# Substitutions in a minibinder against a YokE-like PH domain

The target was the YokE-like PH domain-containing protein from Lacticaseibacillus.

Target sequence: MPAFTRQDALNVMNDLGLPDDNNFLYAFATKPLKNEVIWNVLSNVPQLFSAFFEYPVVMVFTENKIYVHAVGGKHKGETTVFNNAQIAEFEIRTSAMQSNIEFSYEGKPLRFWFMADSTGRLAYVHENYESLATKRWFDLI

Starting minibinder: DEELEYYFSDLMAMAEALAEGNNNARARLVLAAARAIYEVYAKTNDGKEMEEELEDFEEYLEEREQ

Structure prediction before any mutation:
């Protein structure tokens, strides 16, 4: 089974030149759906629609910036950087199904999700979620 | 068909994250999406690796649900 271990996330952070401060999450981001074959699949199983719009990322939170680095999909290896000073309406919403990270950046809404109660190989996501909450997500909240 | 491989890989990663977060019901929905990709892919391609991954993940979920 595929797994994205804590060491895999640290390798991404090392490539970005970022220190480990229990400040990163394995999460999922929204993507545009462009493949016609996938649209045909969705016409037969519409309840699965949202699953095809998401891809895995490593999100790294710092005092000044959020880094979002794609670790799956056709954009694997791409990094998007958000300056905290320009982030608006930052919100963490935790439900029984998942935890959502939402904010506005340069007028565009962004959404990511992760599993705050992760265990096993993804237990570091839970630990880092608690660490980030203690820091108030670097005062974005 | 290379894009189908990307969609399959992303869906399997998502299903694992959901299962590790104790949301087995949603993990199975995402697994169903991955199986749908496999079925389209296997019509024109060798789907053996995808089929094995799906079978291994089904076993994993069954063990967690006991």
């Amino acid at each position: 089974m595929p797994a994205f271990t804590r060491q895999d996330a640290l390798n991404v952070m090392n490539d970005l030149g970022l220190p480990d401060d229990n400040n990163f999450l394995y999460a999922f981001a929204t993507k545009p759906l462009k493949n016609e074959v996938i649209w045909n699949v969705l016409s037969n199983v519409p309840q699965l629609f949202s699953a095809f719009f998401e891809y895995p990322v490593v999100m790294v939170f710092t005092e000044n910036k959020i880094y979002v680095h794609a670790v799956g999909g056709k954009h694997k290896g791409e990094t998007t950087v958000f300056n905290n000073a320009q982030i608006a309406e930052f919100e963490i919403r935790t439900s029984a199904m998942q935890s959502n990270i939402e904010f506005s950046y340069e007028g565009k809404p962004l959404r990511f999700w992760f599993m705050a109660d992760s265990t096993g190989r993804l237990a570091y996501v839970h630990e880092n979620y608690e660490s980030l909450a203690t820091k108030r997500w670097f005062d974005l909240i | 068909d290379e894009e189908l491989e990307y969609y399959f890989s992303d869906l399997m990663a998502m299903a694992e994250a959901l299962a590790e977060g104790n949301n087995n019901a949603r993990a199975r929905l995402v697994l169903a999406a991955a199986r749908a990709i496999y079925e389209v892919y296997a019509k024109t391609n060798d789907g053996k690796e995808m089929e094995e991954e799906l079978e291994d993940f089904e076993e994993y979920l069954e063990e967690r649900e006991q």

Every structure and binding outcome here came from computation rather than measurement.

## D10→N, N22→G and N23→D

We begin with D10, in the binder's first helix, which formed a salt bridge with target K31, lay against Y55 and P56, and hydrogen-bonded to the G73 backbone. In the binder's loop, N22 had no lasting contact and N23 grazed target M97 and M115.

The variant was a stronger predicted binder than the starting design and became the parent, the base for further substitutions. N10 lost the salt bridge but kept target Y55 and G73. D23 settled against target M97, G22 brushed it, and binder A13 reached target F28, while binder Y7 left target K31 and N35. The binder may have seated itself better, but no single substitution can take the credit.

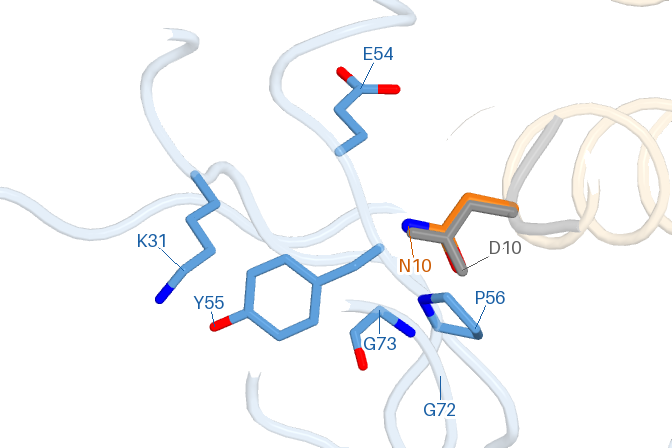
D10→N, with the old side chain gray, the new one orange, and target residues including K31, Y55 and G73 blue. These views use one predicted model apiece and draw its polar contacts as dashes; only those that persist from model to model count as bonds in the text.

## Y6→E, A13→D and I37→V

In the parent, Y6 rested on target G73 and K74, A13 met target F28, and I37 had no consistent partner.

The computed call was worse, so the parent stayed. V37 reached target F52 and D13 still met F28, but E6 only skimmed the tyrosine's partners. Losing the ring's packing and placing a carboxylate against phenylalanine were both plausible costs.

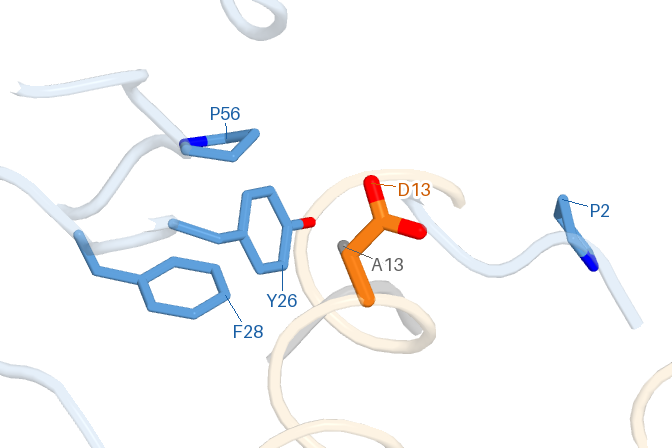
A13→D beside target P2, Y26, F28 and P56.

## L11→Q, R26→Y and F57→L

Binder L11 sat against target A51, R26 hydrogen-bonded to target Q98, and F57 grazed target M1.

Relative to the parent, these substitutions greatly weakened the predicted association and were dropped. Q11 added a hydrogen bond to the target's A51 backbone, but Y26 made none to Q98, L57 had no stable contact, and binder A13 left target F28. The new bond apparently could not repay the losses.

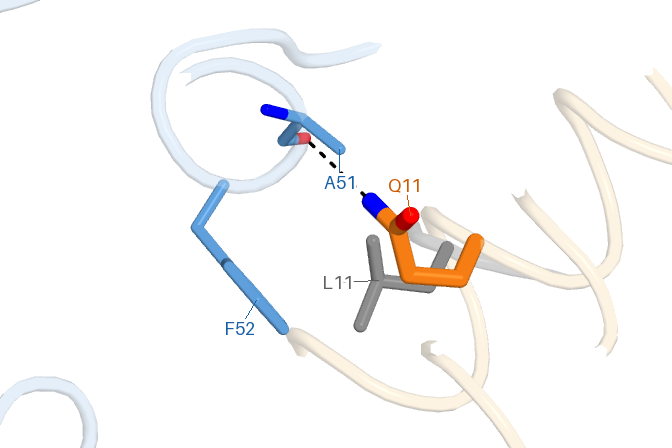
L11→Q beside target A51 and F52.

## L11→S, M12→D and A13→L

This step changed consecutive binder residues: L11, on target A51; M12, without a regular partner; and A13, on target F28.

The variant probably bound much less strongly, according to the prediction, and was set aside. S11 scarcely reached target A51, D12 brushed target P2, and L13 met P2 instead of F28. Serine may have been too small to replace leucine, and leucine too large for alanine's place.

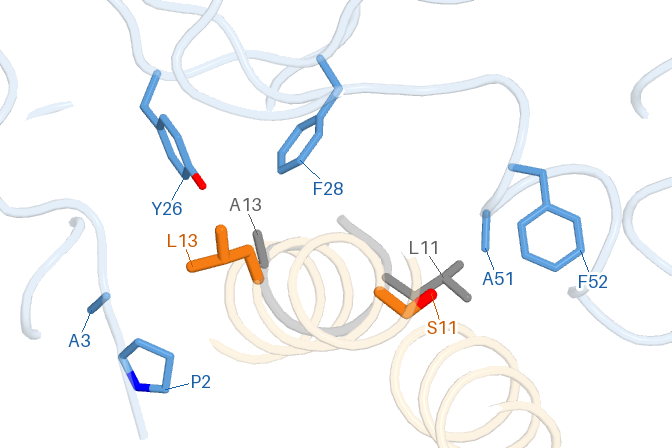
A13→L and L11→S, with target P2, F28, A51 and F52.

## N10→L, A36→I and R64→A

Binder N10 lay against target Y55 and hydrogen-bonded to the G73 backbone. A36 had no persistent contact, and R64 just reached target T119.

This variant was a far weaker predicted binder than the parent and was discarded. It could not be placed reliably on the target, so we have no new contacts to read. Leucine's side chain cannot form hydrogen bonds, which may have mattered beside target G73.

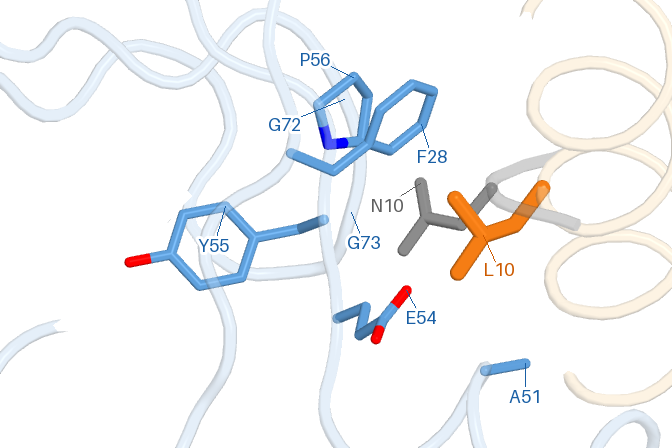
N10→L among target residues including Y55, P56 and G73.

## Y6→F, L11→F and A17→V

Here Y6 started against target G73 and K74, L11 against target A51, and A17 against target F28.

The predicted verdict was much worse, and the parent stood. V17 touched target Y26, F28, W113, M115 and L122, and F11 added target F52. However, F6 loosened its hold and binder A13 lost target F28. Notice that touching more need not mean fitting better: the added bulk may have propped the helix away.

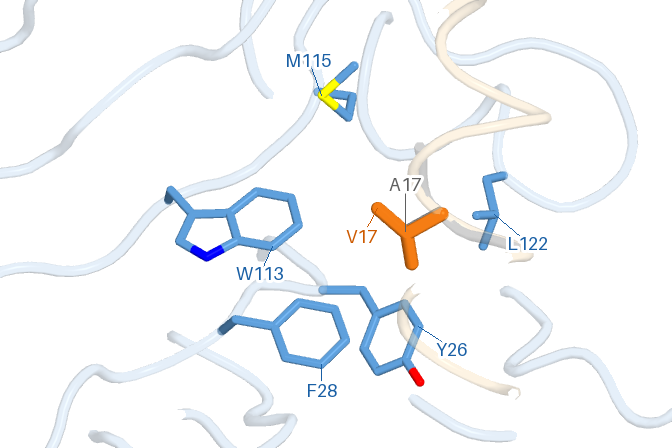
A17→V with target Y26, F28, W113, M115 and L122.

## L18→M, E20→Q and R26→F

Binder L18 nestled against target W113 and M115. E20 made backbone hydrogen bonds with target T119 and leaned on L122, while binder R26 bonded to target Q98.

Compared with the parent, the substitutions sharply weakened the modelled association and were not kept. No dependable pose emerged, leaving the cause open. Leucine's shape or either lost charge could have mattered.

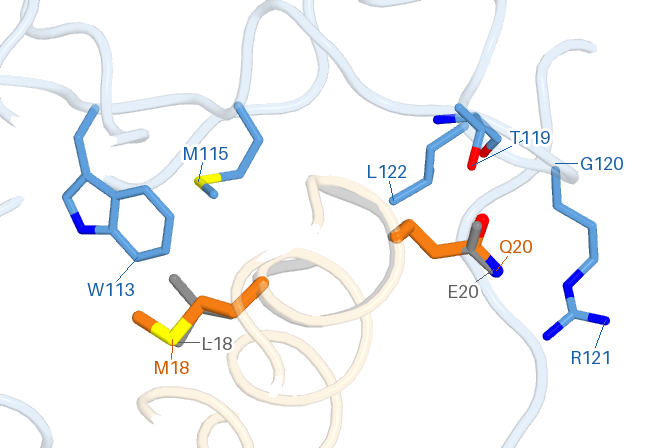
E20→Q and L18→M, with target W113, M115, T119 and L122.

## Y7→D, A13→D and E20→D

Binder Y7 skimmed target F52, A13 met target F28, and E20 held target T119 and L122.

With all three turned to aspartate, the variant was expected to bind far less strongly, and the parent remained. Its placement was uncertain. As before, A13→D would have put a charge beside an aromatic ring, though the other substitutions could also have hurt.

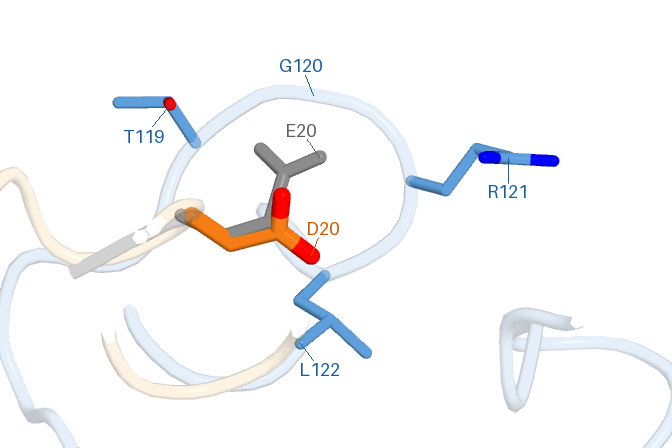
E20→D, laid onto the parent's pose, with target T119, G120, R121 and L122.

## E53→M

Now consider a lone substitution in the binder's third helix, where E53 lightly touched target P2.

The variant was about the same as the parent in predicted binding and was not adopted. M53 brushed target M1 instead. Such a glancing contact seemingly gave little reason to prefer a charged or a hydrophobic side chain.

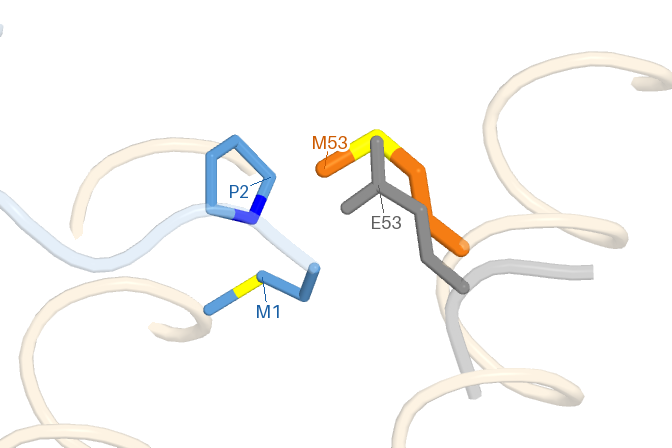
E53→M near target M1 and P2.

## M14→Q

Back in the first helix, M14 lay against target F28, E54 and W113.

The computed call was better, and this variant became the parent. Q14 kept target F28 and W113, added packing against A51, and hydrogen-bonded to the A51 backbone, although binder R26 lost its bond to target Q98. Glutamine has roughly methionine's reach, so it likely preserved the aromatic contacts while its amide satisfied a backbone group.

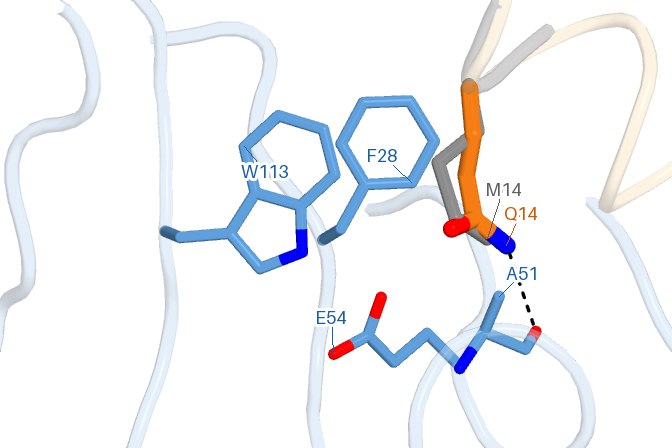
M14→Q among target F28, A51, E54 and W113.

## E16→L, I37→K and Y60→D

In this parent, E16 rested on target A3 and hydrogen-bonded to its backbone. I37 met target F52, and Y60 met target M1.

Relative to the parent, the substitutions greatly weakened the predicted association and were rejected. There was no trustworthy pose, but bringing charges to two hydrophobic contacts was a plausible cause.

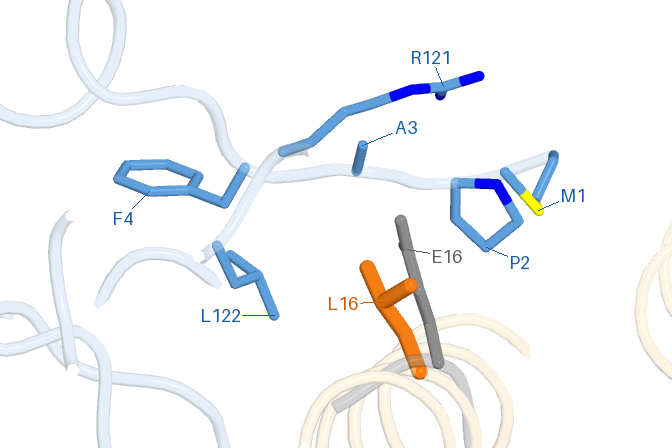
E16→L, overlaid on the parent's pose, near target M1, A3 and R121.

## E16→M, A17→M and E20→L

Toward the end of the first helix, E16 engaged target A3, A17 faced target F28, and E20 held target T119 and L122.

The prediction was that this variant probably bound much less strongly, so the parent stayed. No clear binding arrangement emerged. Crowding at position 17 or removal of the glutamates might have been responsible, and this step could not separate them.

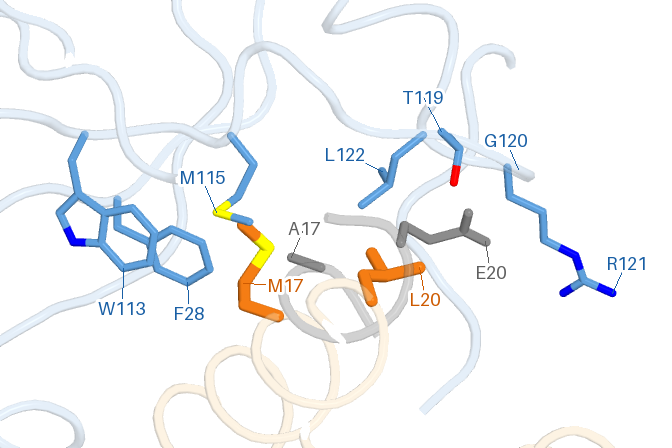
A17→M and E20→L, with target F28, W113, T119 and L122.

## L29→R, A33→L and R64→K

On the binder's second helix, L29 grazed target L48 and A33 sat against target F52. On the third, R64 skimmed target T119.

The variant was a stronger predicted binder than the parent and replaced it. L33 spanned target L48 and F52, while R29 still only grazed L48 and K64 had no lasting contact. Binder Q14 gained a hydrogen bond to the target's E54 backbone, and R26 regained target Q98. Fuller hydrophobic packing by L33 seemed the likeliest explanation, although that substitution was not tested alone.

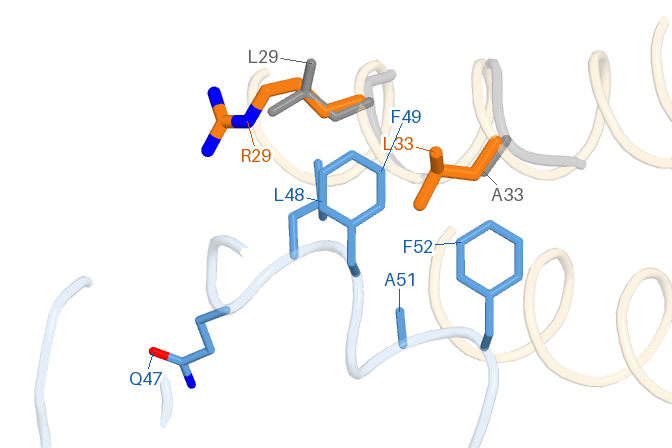
A33→L and L29→R beside target residues including L48 and F52.

## A17→M

Next, binder A17, still against target F28, was changed by itself.

The modelled result was far worse, and alanine stayed. M17 reached target Y26, F28, W113, M115 and L122, just as valine had, while binder Q14 lost its bond to the target's E54 backbone. With no accompanying substitutions to blame, this suggested that extra bulk here disturbed the seating of the helix.

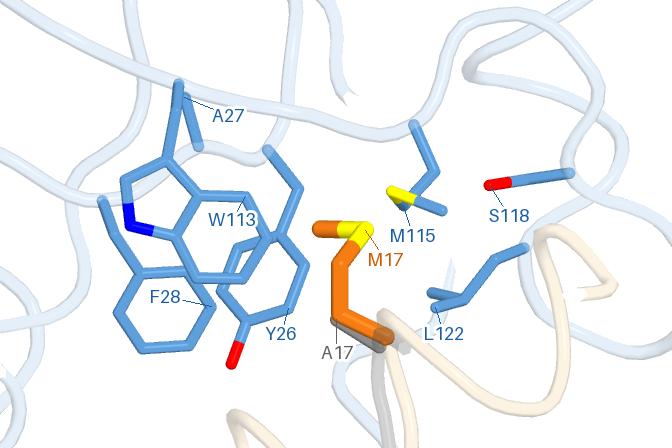
A17→M among target Y26, F28, W113, M115 and L122.

## L11→M, R29→P and L33→H

Binder L11 and L33 shared target F52, with L11 also on target A51 and L33 on target L48. R29 touched that same L48 only lightly.

Against the parent, these substitutions severely weakened the computed association and were dropped. The variant had no reliable pose. Proline may have disrupted the second helix, and polar histidine may have suited the hydrophobic patch poorly.

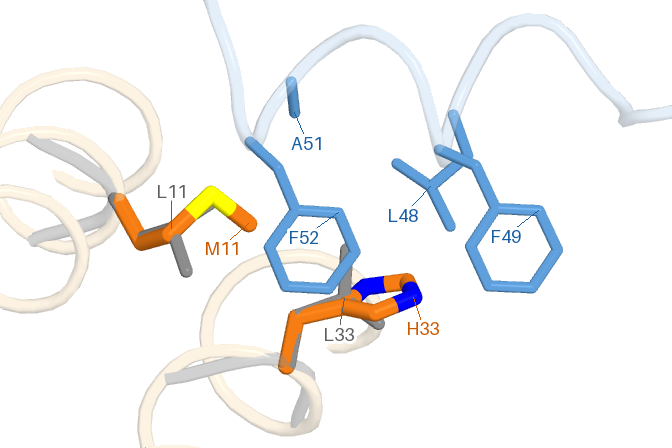
L33→H and L11→M, superimposed on the parent's pose, with target L48, A51 and F52.

## E16→D

Binder E16 lay against target M1 and A3 and hydrogen-bonded to the A3 backbone.

The variant was expected to bind about as strongly, and the parent was retained. The shorter D16 traded those contacts for a salt bridge with target R121. Binder E20 also engaged R121, through packing, a salt bridge and a hydrogen bond to its backbone. The two arrangements appeared to be of similar value.

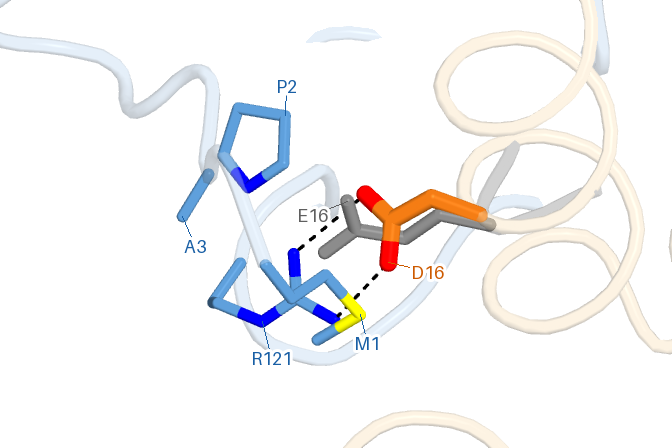
E16→D with target M1, P2, A3 and R121.

## Q14→R

By now, binder Q14 fitted against target F28, A51 and W113 and hydrogen-bonded to the backbones of A51 and E54.

The arginine variant was a much weaker predicted binder than the parent and was discarded. R14 formed a salt bridge with target E54 and a hydrogen bond to S50, but lost the backbone bonds. Binder L33 gained target Q47, yet binder L11, L33 and I37 all lost target F52. Accommodating the longer side chain probably broke up that hydrophobic cluster.

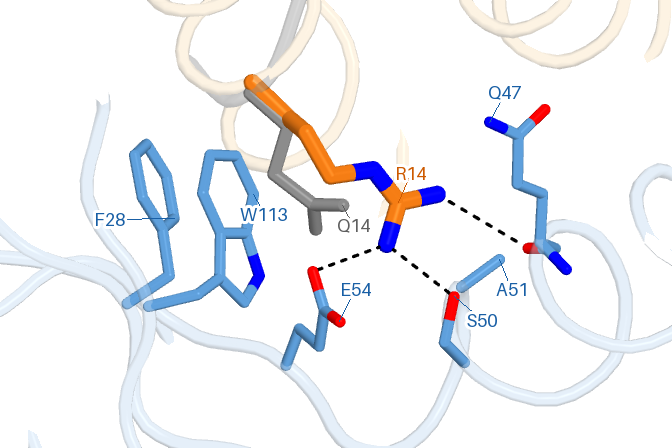
Q14→R among target F28, S50, A51, E54 and W113.

## M12→L, E16→D and D56→E

Binder M12 brushed target M1, E16 held target M1 and A3, and D56 had no regular partner.

The computed call was essentially no difference, so the parent stayed. L12 settled on target P2, E56 grazed target M1, and D16 and E20 again paired with target R121. Rearranging contacts around the target's N-terminus seemed to bring little net gain.

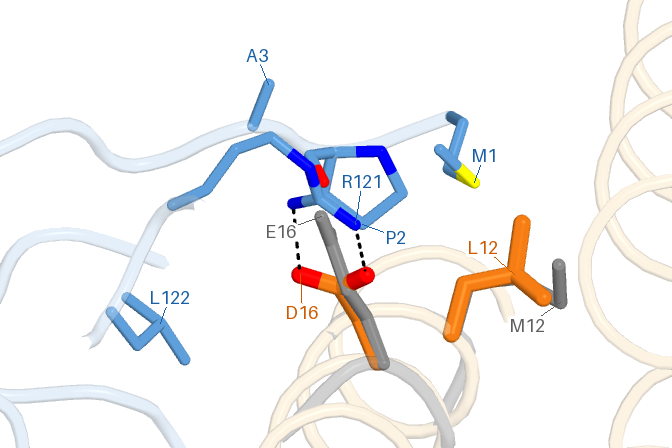
E16→D and M12→L near target M1, P2, A3 and R121.

## R29→W

Binder R29 made only glancing contact with target L48.

Relative to the parent, tryptophan did not appreciably alter the predicted association and was not carried forward. W29 found no stable partner, suggesting that this side chain contributed little directly to the interface.

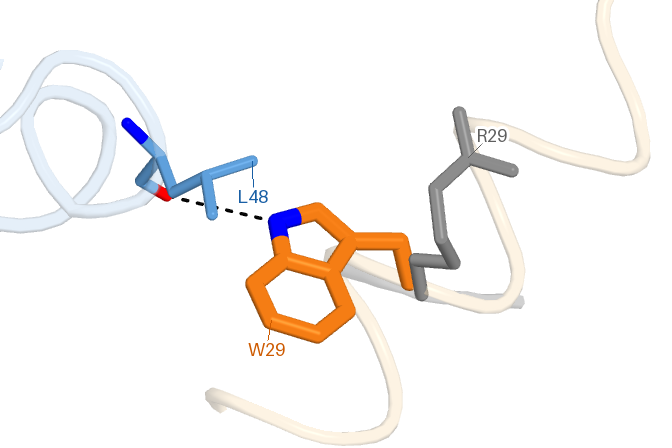
R29→W near target L48.

## The final design and what the predictions favored

The best design was the parent produced by L29→R, A33→L and R64→K, which also carried D10→N, N22→G, N23→D and M14→Q. It was predicted to bind far better than the start, with a confidently modelled interface.

Final sequence: DEELEYYFSNLMAQAEALAEGGDNARARRVLALARAIYEVYAKTNDGKEMEEELEDFEEYLEEKEQ

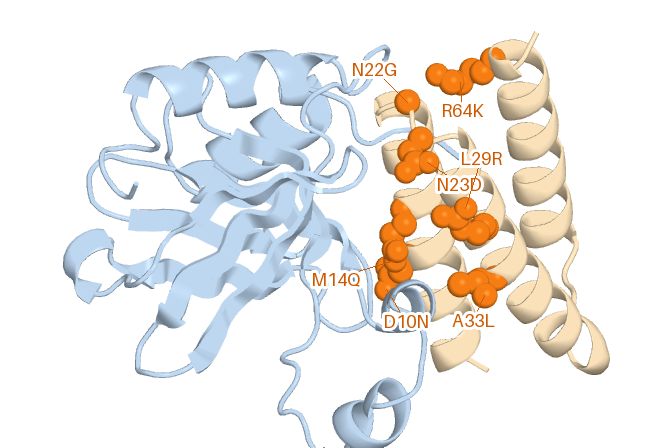
The whole final complex, with the target pale blue, the binder pale orange, and side chains that differ from the start as orange spheres.

So what did this target want? Along the binder's first helix, the predictions favored glutamine at 14, the only gain traced to a single substitution, lying against target F28 and W113 while bonding to the A51 and E54 backbones. They favored a small alanine against target F28 at position 17 and, less certainly, at 13. Around target F52, they favored a hydrophobic cluster of binder Y7, L11, L33 and I37.

Other preferences rested on combined substitutions: tyrosine at 6 and asparagine at 10 by target G73, leucine at 18 on target W113 and M115, and glutamate at 20, its backbone bonded to target T119. Binder D23 on target M97 and binder R26 on target Q98 extended the interface. Binder positions 16, 29 and 53 tolerated aspartate, tryptophan and methionine, respectively.

The predictions argued against bulk at 17 and arginine at 14 and, more tentatively, against charges on hydrophobic contacts or proline within the second helix. Above all, they favored keeping the existing packing intact over adding a salt bridge or hydrogen bond at its expense.